User: The target is a DUF6883 domain-containing protein from Thermus.

Target sequence: MALGFSPEAPEALEEALLRHTEEAEEVARRPGFLGQGLVLVLRGPLRGPRREVLLQSVWYLEEEGAAARLVTAYPWRGR

Starting antibody Fv, numbered sequentially along each chain: VH: DVQLQESGPGLVKPSQSLSLTCTVTGYSITSEGLYNWIRQFPGNKLEWMGYIDYDDILIYNPSLKSRISITRDTSKNQFFLQLNSVTTEDTATYYCAIVISGTLYWGQGTLVTVSA VL: DIVLTQSPTIMSVSPGEKVTLTCSASSSISTNSLYWYQQKPGSSPKVWIYSASKLASGVPARFSGSGSGTSYSLTISSMEAEDAASYFCLQDANYLPTFGGGTKLELK

Here is the predicted structure of the unmutated complex.
Amino acid sequence: MALGFSPEAPEALEEALLRHTEEAEEVARRPGFLGQGLVLVLRGPLRGPRREVLLQSVWYLEEEGAAARLVTAYPWRGR
Amino acid sequence: DVQLQESGPGLVKPSQSLSLTCTVTGYSITSEGLYNWIRQFPGNKLEWMGYIDYDDILIYNPSLKSRISITRDTSKNQFFLQLNSVTTEDTATYYCAIVISGTLYWGQGTLVTVSA
Amino acid sequence: DIVLTQSPTIMSVSPGEKVTLTCSASSSISTNSLYWYQQKPGSSPKVWIYSASKLASGVPARFSGSGSGTSYSLTISSMEAEDAASYFCLQDANYLPTFGGGTKLELK
Repeated sequence: MALGFSPEAPEALEEALLRHTEEAEEVARRPGFLGQGLVLVLRGPLRGPRREVLLQSVWYLEEEGAAARLVTAYPWRGR
Repeated sequence: DVQLQESGPGLVKPSQSLSLTCTVTGYSITSEGLYNWIRQFPGNKLEWMGYIDYDDILIYNPSLKSRISITRDTSKNQFFLQLNSVTTEDTATYYCAIVISGTLYWGQGTLVTVSA
Repeated sequence: DIVLTQSPTIMSVSPGEKVTLTCSASSSISTNSLYWYQQKPGSSPKVWIYSASKLASGVPARFSGSGSGTSYSLTISSMEAEDAASYFCLQDANYLPTFGGGTKLELK
């Protein structure tokens, strides 16, 4: 992978995503599909073993304060 | 009034990619909303496939996430579905649909048959 | 994922009969998250009932919705010919909206 993560050692990606969530800025907060739940969009660095990228990640919560679930993430290049 | 029209090939061979266009009139796709694809299988089962929103935030059905891509072209007021590596089980009527203020507006639907 | 189960797949009723369609959820959901859609052949689905019990604009008063938790129903007090259609429940209680398999309601 361009960032240096190994599928054989998934805990490195998990740790990097945790650090991403701690460092990232919340750039959007929206209701879910027809108004239920909460979608949070974070933007911040994801640091791999070899390099880092600016990552936009999308998280779903059943309600405010609930545990967040990663829905998707992708490199952010601006609008 | 918001109007949605699906277009694309009606027949796709297994292992190829399915590509559809939703052309939107009466509403700008840069406006607040969720721009969805939903499909209906033979036997009437409905499946939400995913959406792109007005800021390019993507959410996909996890069952499809390795195969699905939703994109848009705001200059043409269109959004698109690509589904890779199709099988006969992907035969369905495909709808584009927009959520605006909690209301789901459906397109006309287009049948896509996956057959050798 | 929340699975919605509708049965029977097909129901035939005579004009004037009371109709009850059911939707069962695999886990408890808020009534605000449960919808019913009507679909006639050749047409896209239309929202019929929202928040489990509230009628969408233009829906005849003979329709009603009820339920909570994992058990929901749509009732037609007196079947009319125009009510022959497929009916689907939908939930949006998580990021993955899901539909029931539908019940096709036919006029006998």

All structures and binding effects here are computed rather than measured, reflecting how a structure prediction model judges the interface.

The first candidate changes N to H at position 32 of VL, in CDR-L1, where the asparagine just grazes the target's Q36. What happens?

Expert: Predicted binding is essentially unchanged. Histidine grazes Q36 too, so the swap seems to add nothing, and the starting design stays.

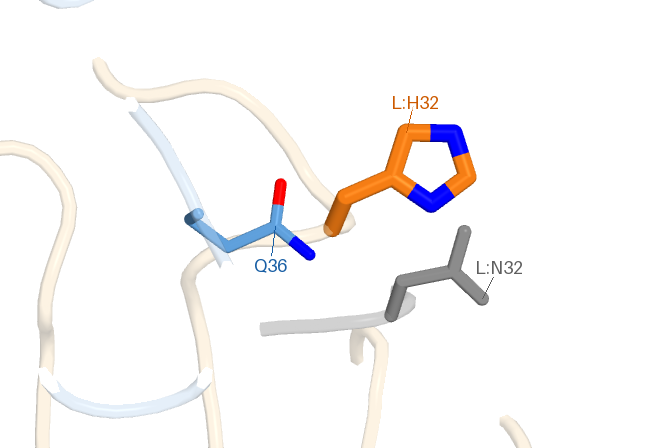
VL N to H at position 32 beside Q36, with the old side chain gray, the new one orange and target residues blue. Dashes in these pictures mark polar contacts in a single prediction; the discussion ignores those that don't recur across predictions.

User: What about G to S at position 102 of VH together with N to M at position 94 of VL? The glycine, in CDR-H3, brushes the target's L34. The asparagine, in CDR-L3, rests against the target's Y60, with a backbone hydrogen bond to it.

Expert: The pair is predicted to boost binding, and this becomes the best design so far. Serine hydrogen-bonds to the backbone of L34, while methionine trades the Y60 contacts for packing against the target's R69. VH L58 also gains a backbone hydrogen bond to the target's Y74. The new bonds may help, but this candidate cannot separate the two mutations.

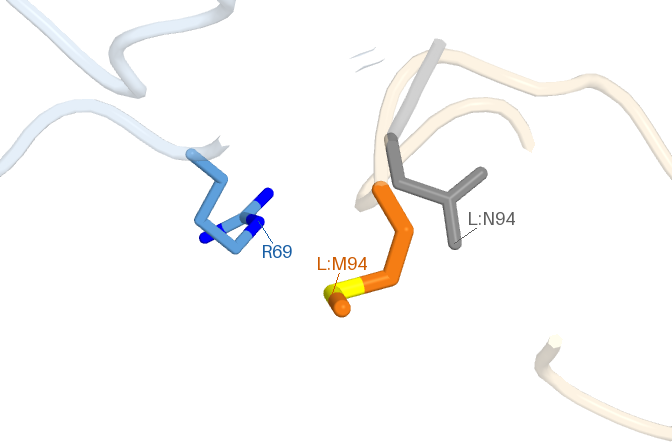
VL N to M at position 94 near the target's R69, with the old binder laid onto the new pose.

User: VL Y95, in CDR-L3, lies against the target's Y60 and V71. How does Y to D at position 95 fare?

Expert: It gives a better predicted binder and is carried forward. Aspartate hydrogen-bonds to the backbone of the target's F33 and touches its V39. The target's R30 changes partners, leaving VH Y54 and D55 to pack and hydrogen-bond with VH Y51, and VL Y35 gains a hydrogen bond to the target's L34 backbone. A small polar group that can engage exposed loop backbone seems to suit this spot better than a large ring.

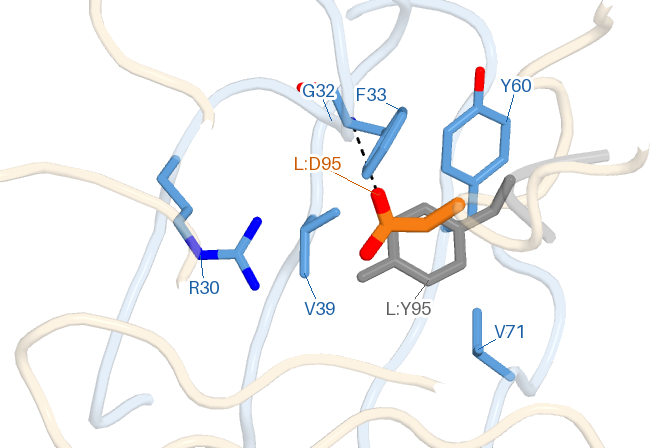
VL Y to D at position 95, among the target's R30, G32, F33, V39, Y60 and V71.

User: Suppose VH takes both Y to W at position 51 and S to T at position 102. The tyrosine, in CDR-H2, hydrogen-bonds to the target's R30 and nestles against R30 and F33, while the serine touches its L34.

Expert: Predicted binding diminishes sharply, so both are dropped. The model cannot place the antibody reliably, leaving no new contacts to read. Tryptophan lacks the hydroxyl and is bulkier, and threonine adds a branch near L34. Either or both could be responsible.

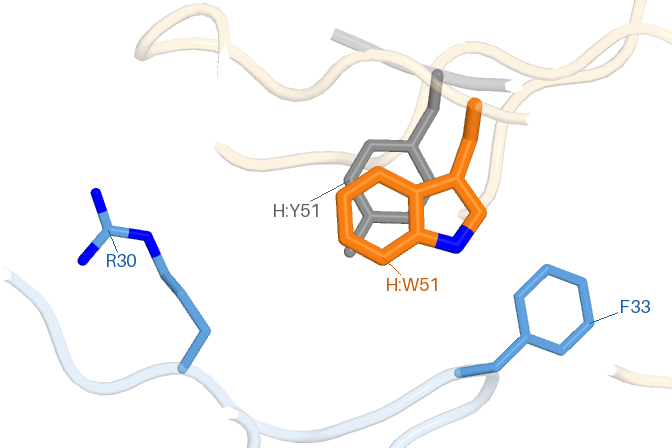
VH Y to W at position 51, with the target's R30 and F33.

User: VL M94 now leans on the target's Y60 and R69. What if it reverts, M to N at position 94?

Expert: The two are comparable predicted binders, so methionine stays. Asparagine hydrogen-bonds to R69 and VL A93 regains a backbone hydrogen bond to Y60, while VL Y35 loses its bond to the target's L34. Polar and greasy contacts appear interchangeable here. That hints that VH S102 drove the earlier paired gain, although VL position 95 has changed since then.

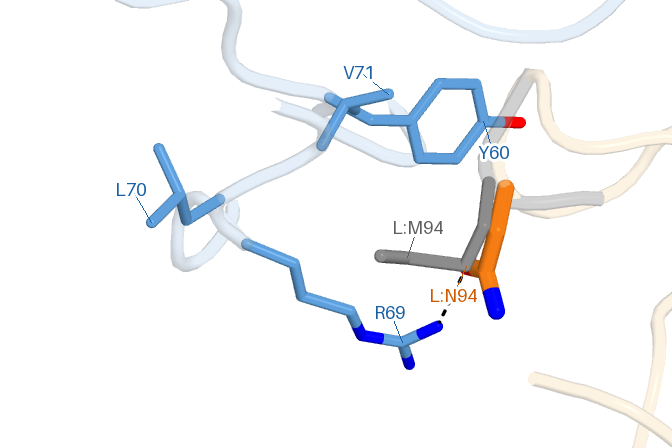
VL M to N at position 94, beside the target's Y60, R69, L70 and V71.

User: And S to N at position 102 of VH, where serine sits against the target's L34?

Expert: Binding is predicted to hold steady, and serine is kept. Asparagine still touches L34 and hydrogen-bonds to the backbone of the target's G35. Either small polar residue can apparently serve this loop.

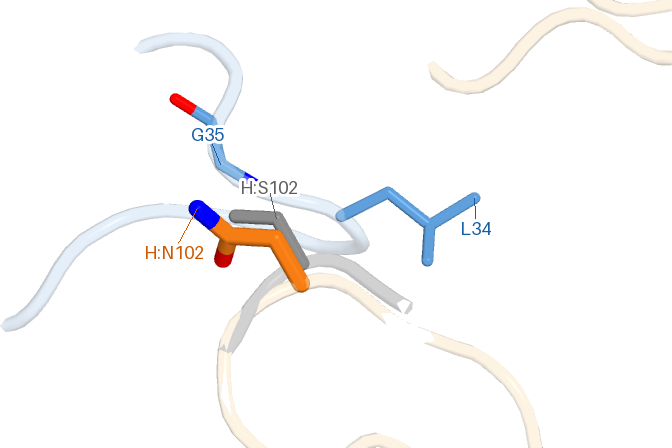
VH S to N at position 102, next to the target's L34 and G35.

User: In CDR-H2, VH Y54 now only skims the target's R30. What does Y to D at position 54 do?

Expert: It makes no real difference to predicted binding and is not adopted. Aspartate finds no lasting partner on the target. A negative charge near an arginine probably helps only if the geometry lets them pair.

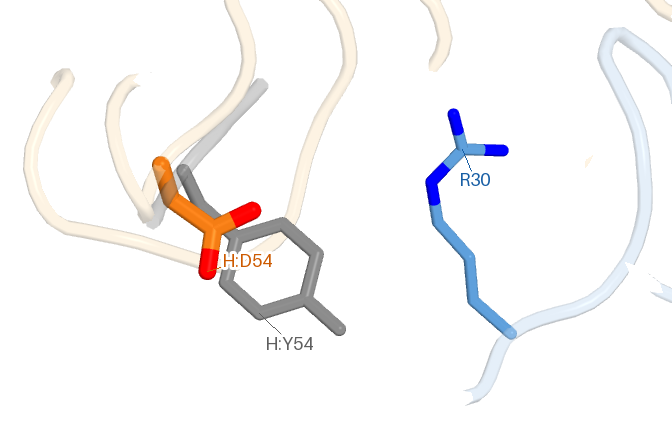
VH Y to D at position 54, near the target's R30.

User: In the same loop, VH I57 rests on the target's V41. How about I to R at position 57?

Expert: That candidate is a far poorer predicted binder, with no trustworthy docking arrangement, so isoleucine remains. Arginine would put a long, charged side chain on a hydrophobic strand surface, near the target's own positive R30, which plausibly explains the loss.

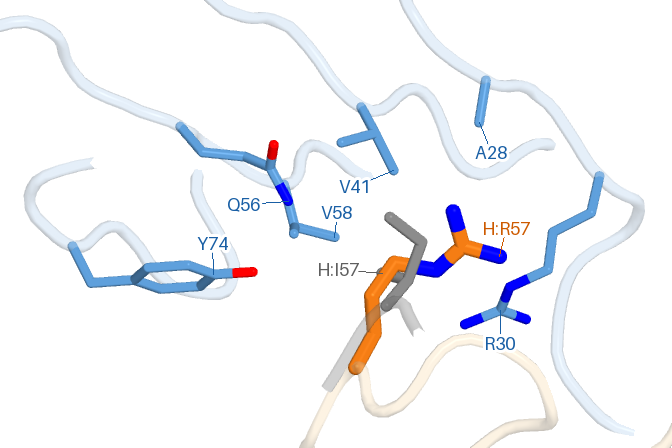
VH I to R at position 57, with the target's A28, R30, V41, Q56, V58 and Y74.

User: VL P97, in CDR-L3, contacts the target's F33. What comes of P to I at position 97?

Expert: The mutation is predicted to boost binding and joins the best design so far. Isoleucine keeps the F33 contact. VL D95 now forms a salt bridge with the target's R30 and touches its G32, and VH Y54 settles against R30, though VL Y35 loses its hydrogen bond to the target's L34. Removing proline's constraint may let the loop position D95 better while keeping a hydrophobic group by the ring.

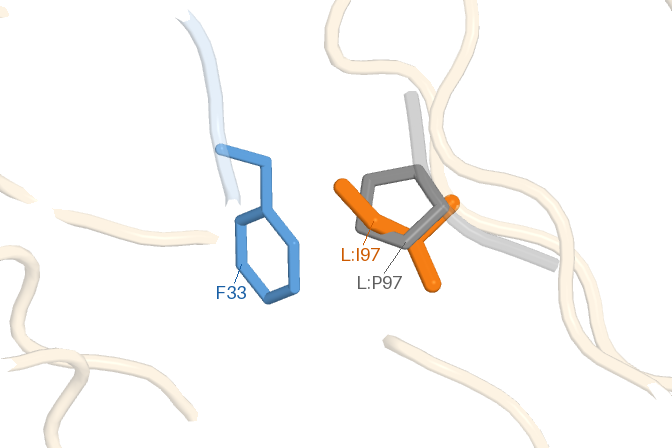
VL P to I at position 97, against the target's F33.

User: What about S to L at position 30 of VL? This CDR-L1 serine hardly reaches the target's E62.

Expert: Predicted binding stays level, and the mutation is set aside. Leucine makes equally faint contact, probably because the position is peripheral. VL N32 picks up a hydrogen bond to the target's Q36, with no evident benefit.

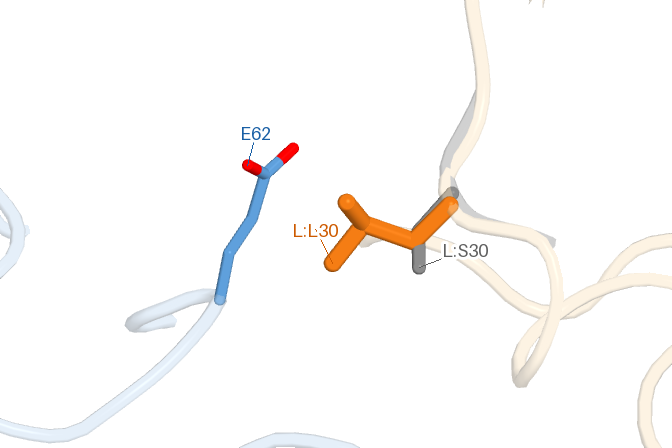
VL S to L at position 30, near the target's E62.

User: VH L104, in CDR-H3, lightly brushes the target's F33 and L34. What happens with L to R at position 104?

Expert: This is predicted to diminish binding greatly, so leucine stays. No dependable complex emerges. The leucine's light contacts alone do not explain so large a loss, but a charge may be costly beside these hydrophobic residues, or may disturb the loop's shape.

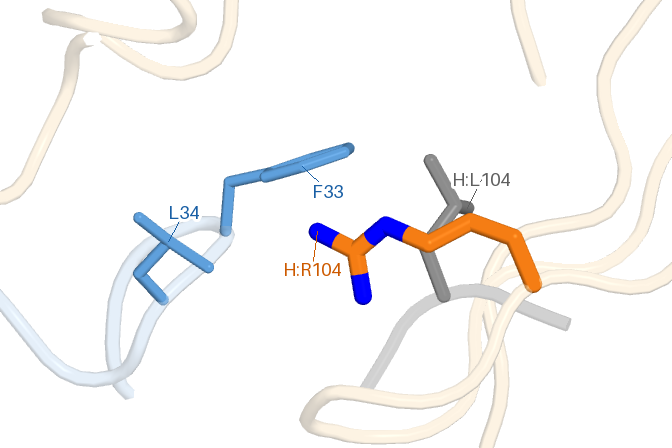
VH L to R at position 104, by the target's F33 and L34.

User: VL S33, in CDR-L1, now makes only glancing contact with the target's Q36. What does S to Y at position 33 bring?

Expert: The result is a better predicted binder, which becomes the best design so far. Tyrosine lies against the target's Q36 and Y60 and hydrogen-bonds to Y60. It probably spans a gap that serine was too short to fill, offering both a ring and a hydroxyl.

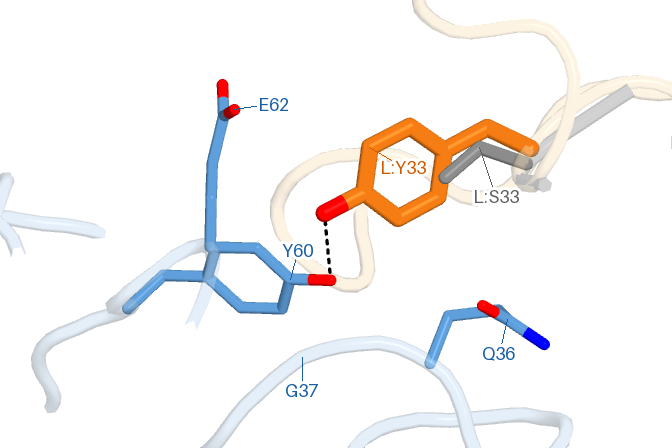
VL S to Y at position 33, with the target's Q36, G37, Y60 and E62.

User: VH S101, in CDR-H3, has no consistent contact with the target. How does S to D at position 101 turn out?

Expert: Predicted binding is about the same, so serine is retained. Aspartate does not engage the target either. VH S102 gains a hydrogen bond to the target's G35 backbone, while VH N36 loses touch with its F33 and VL D92 loses a bond to its L34 backbone. These shifts may cancel out.

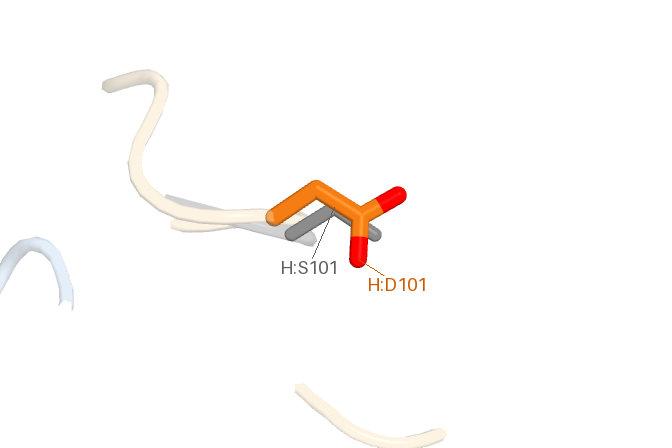
VH S to D at position 101, with no target residue close enough to draw.

User: And T to S at position 31 of VL, a CDR-L1 residue with no regular partner on the target?

Expert: No appreciable change in binding is predicted, and threonine stays. Serine also remains clear of the target, so the lost methyl group probably matters little.

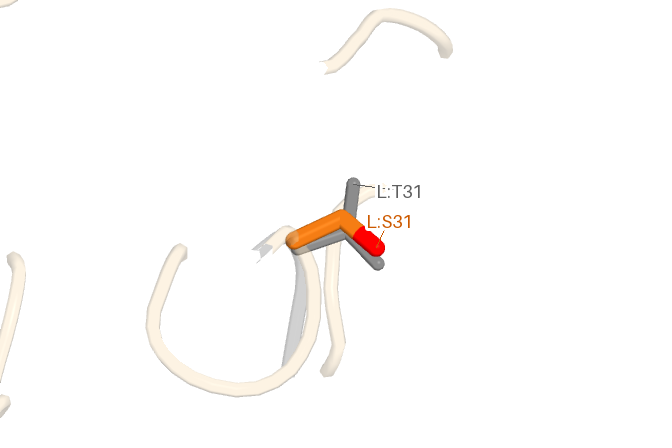
VL T to S at position 31, with no target residue near enough to show.

User: What if those two noncontacting residues change together, S to D at position 101 of VH and T to S at position 31 of VL?

Expert: The combination leaves predicted binding much as it was and is not kept. Neither new side chain holds a contact with the target, and there is no sign that they cooperate.

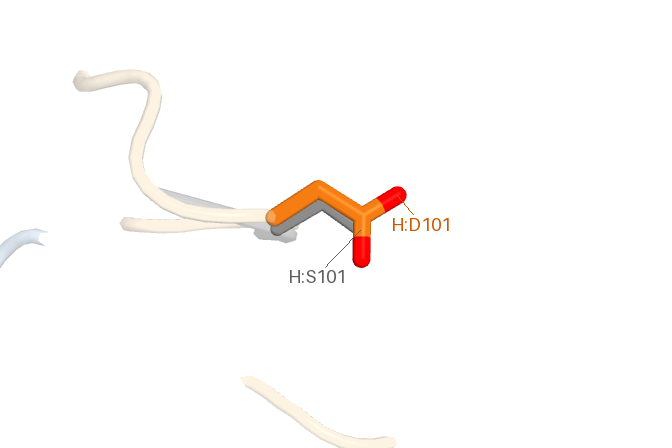
VH S to D at position 101 in the double mutant, with no target residue within drawing range.

User: VL D95 forms a salt bridge with the target's R30, touches its G32 and F33, and hydrogen-bonds to the F33 backbone. What about D to L at position 95?

Expert: Leucine makes a much poorer predicted binder, so aspartate stays. It fits against the target's G32, F33, V39, Y60 and V71 but can form neither polar bond. VH Y51 and D53 also lose contacts with R30, although VH D55 regains a salt bridge to it. As with the original tyrosine, hydrophobic packing seems a weak substitute for aspartate's polar interactions.

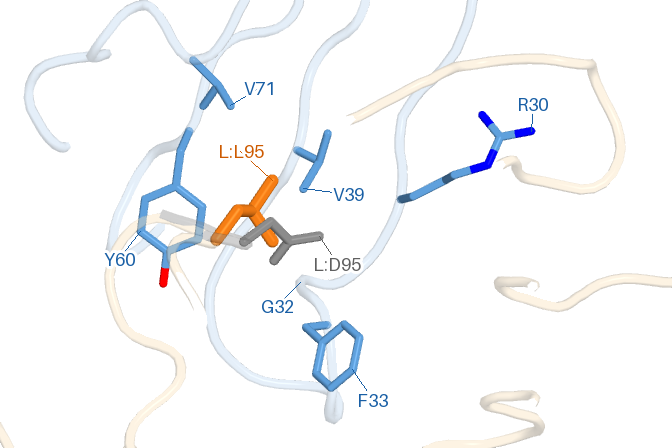
VL D to L at position 95, surrounded by the target's R30, G32, F33, V39, Y60 and V71.

User: VH D53, in CDR-H2, lies against the target's R30 and forms a salt bridge with it. What does D to Y at position 53 do?

Expert: It is predicted to diminish binding severely and is rejected. Tyrosine still touches R30 but cannot pair with its charge. The VL D95 salt bridge and the VH Y54 contact with R30 disappear too, suggesting that D53 holds the arginine in place for its other partners.

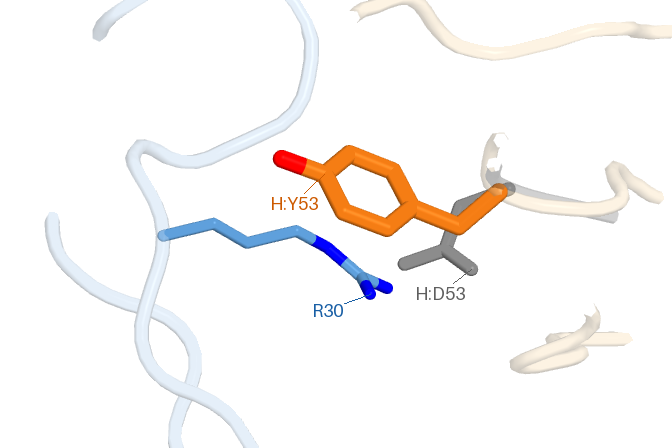
VH D to Y at position 53, beside the target's R30.

User: Which design is best overall, and what does this target want from a binder?

Expert: The best carries G to S at position 102 of VH and, in VL, S to Y at position 33, N to M at position 94, Y to D at position 95 and P to I at position 97. It is a far better predicted binder than the start, with a confidently modelled interface.

Its sequence: VH: DVQLQESGPGLVKPSQSLSLTCTVTGYSITSEGLYNWIRQFPGNKLEWMGYIDYDDILIYNPSLKSRISITRDTSKNQFFLQLNSVTTEDTATYYCAIVISSTLYWGQGTLVTVSA VL: DIVLTQSPTIMSVSPGEKVTLTCSASSSISTNYLYWYQQKPGSSPKVWIYSASKLASGVPARFSGSGSGTSYSLTISSMEAEDAASYFCLQDAMDLITFGGGTKLELK

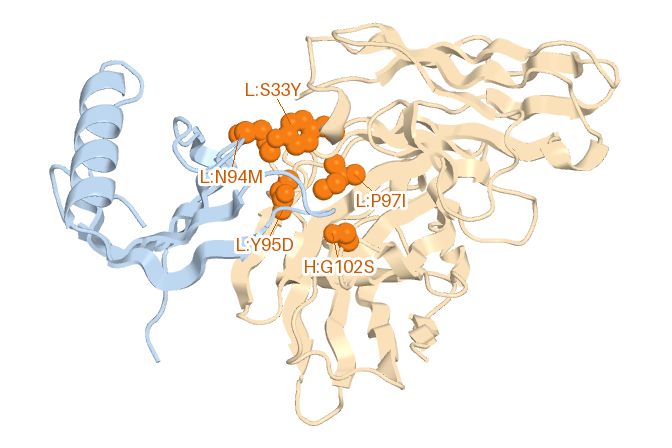
The whole final complex, with the target pale blue, the binder pale orange and side chains that differ from the start as orange spheres.

The predictions favor well-placed acidic partners for the target's R30, namely VH D53 and VL D95, supported by the hydroxyl of VH Y51. For the target's F33 and L34, they favor a largely hydrophobic cradle that includes VH L34, Y51 and V99 and VL Y35 and I97. That loop's backbone suits small polar side chains: VL D92 and D95, and serine or asparagine at VH position 102.

On the target's strands, the favored design lays VH I57 against V41, and VH I59 and VL L96 over the V58 and V71 patch. Tyrosine at VL position 33 reaches the target's Q36 and Y60, while VL position 94 accepts methionine or asparagine.

The predictions argue against bulky, uncharged replacements for VH D53 or VL D95, arginine at VH position 57 or 104, and the pairing of VH W51 with T102. The swaps tried at VH positions 54 and 101 and VL positions 30 to 32 offer no predicted gain.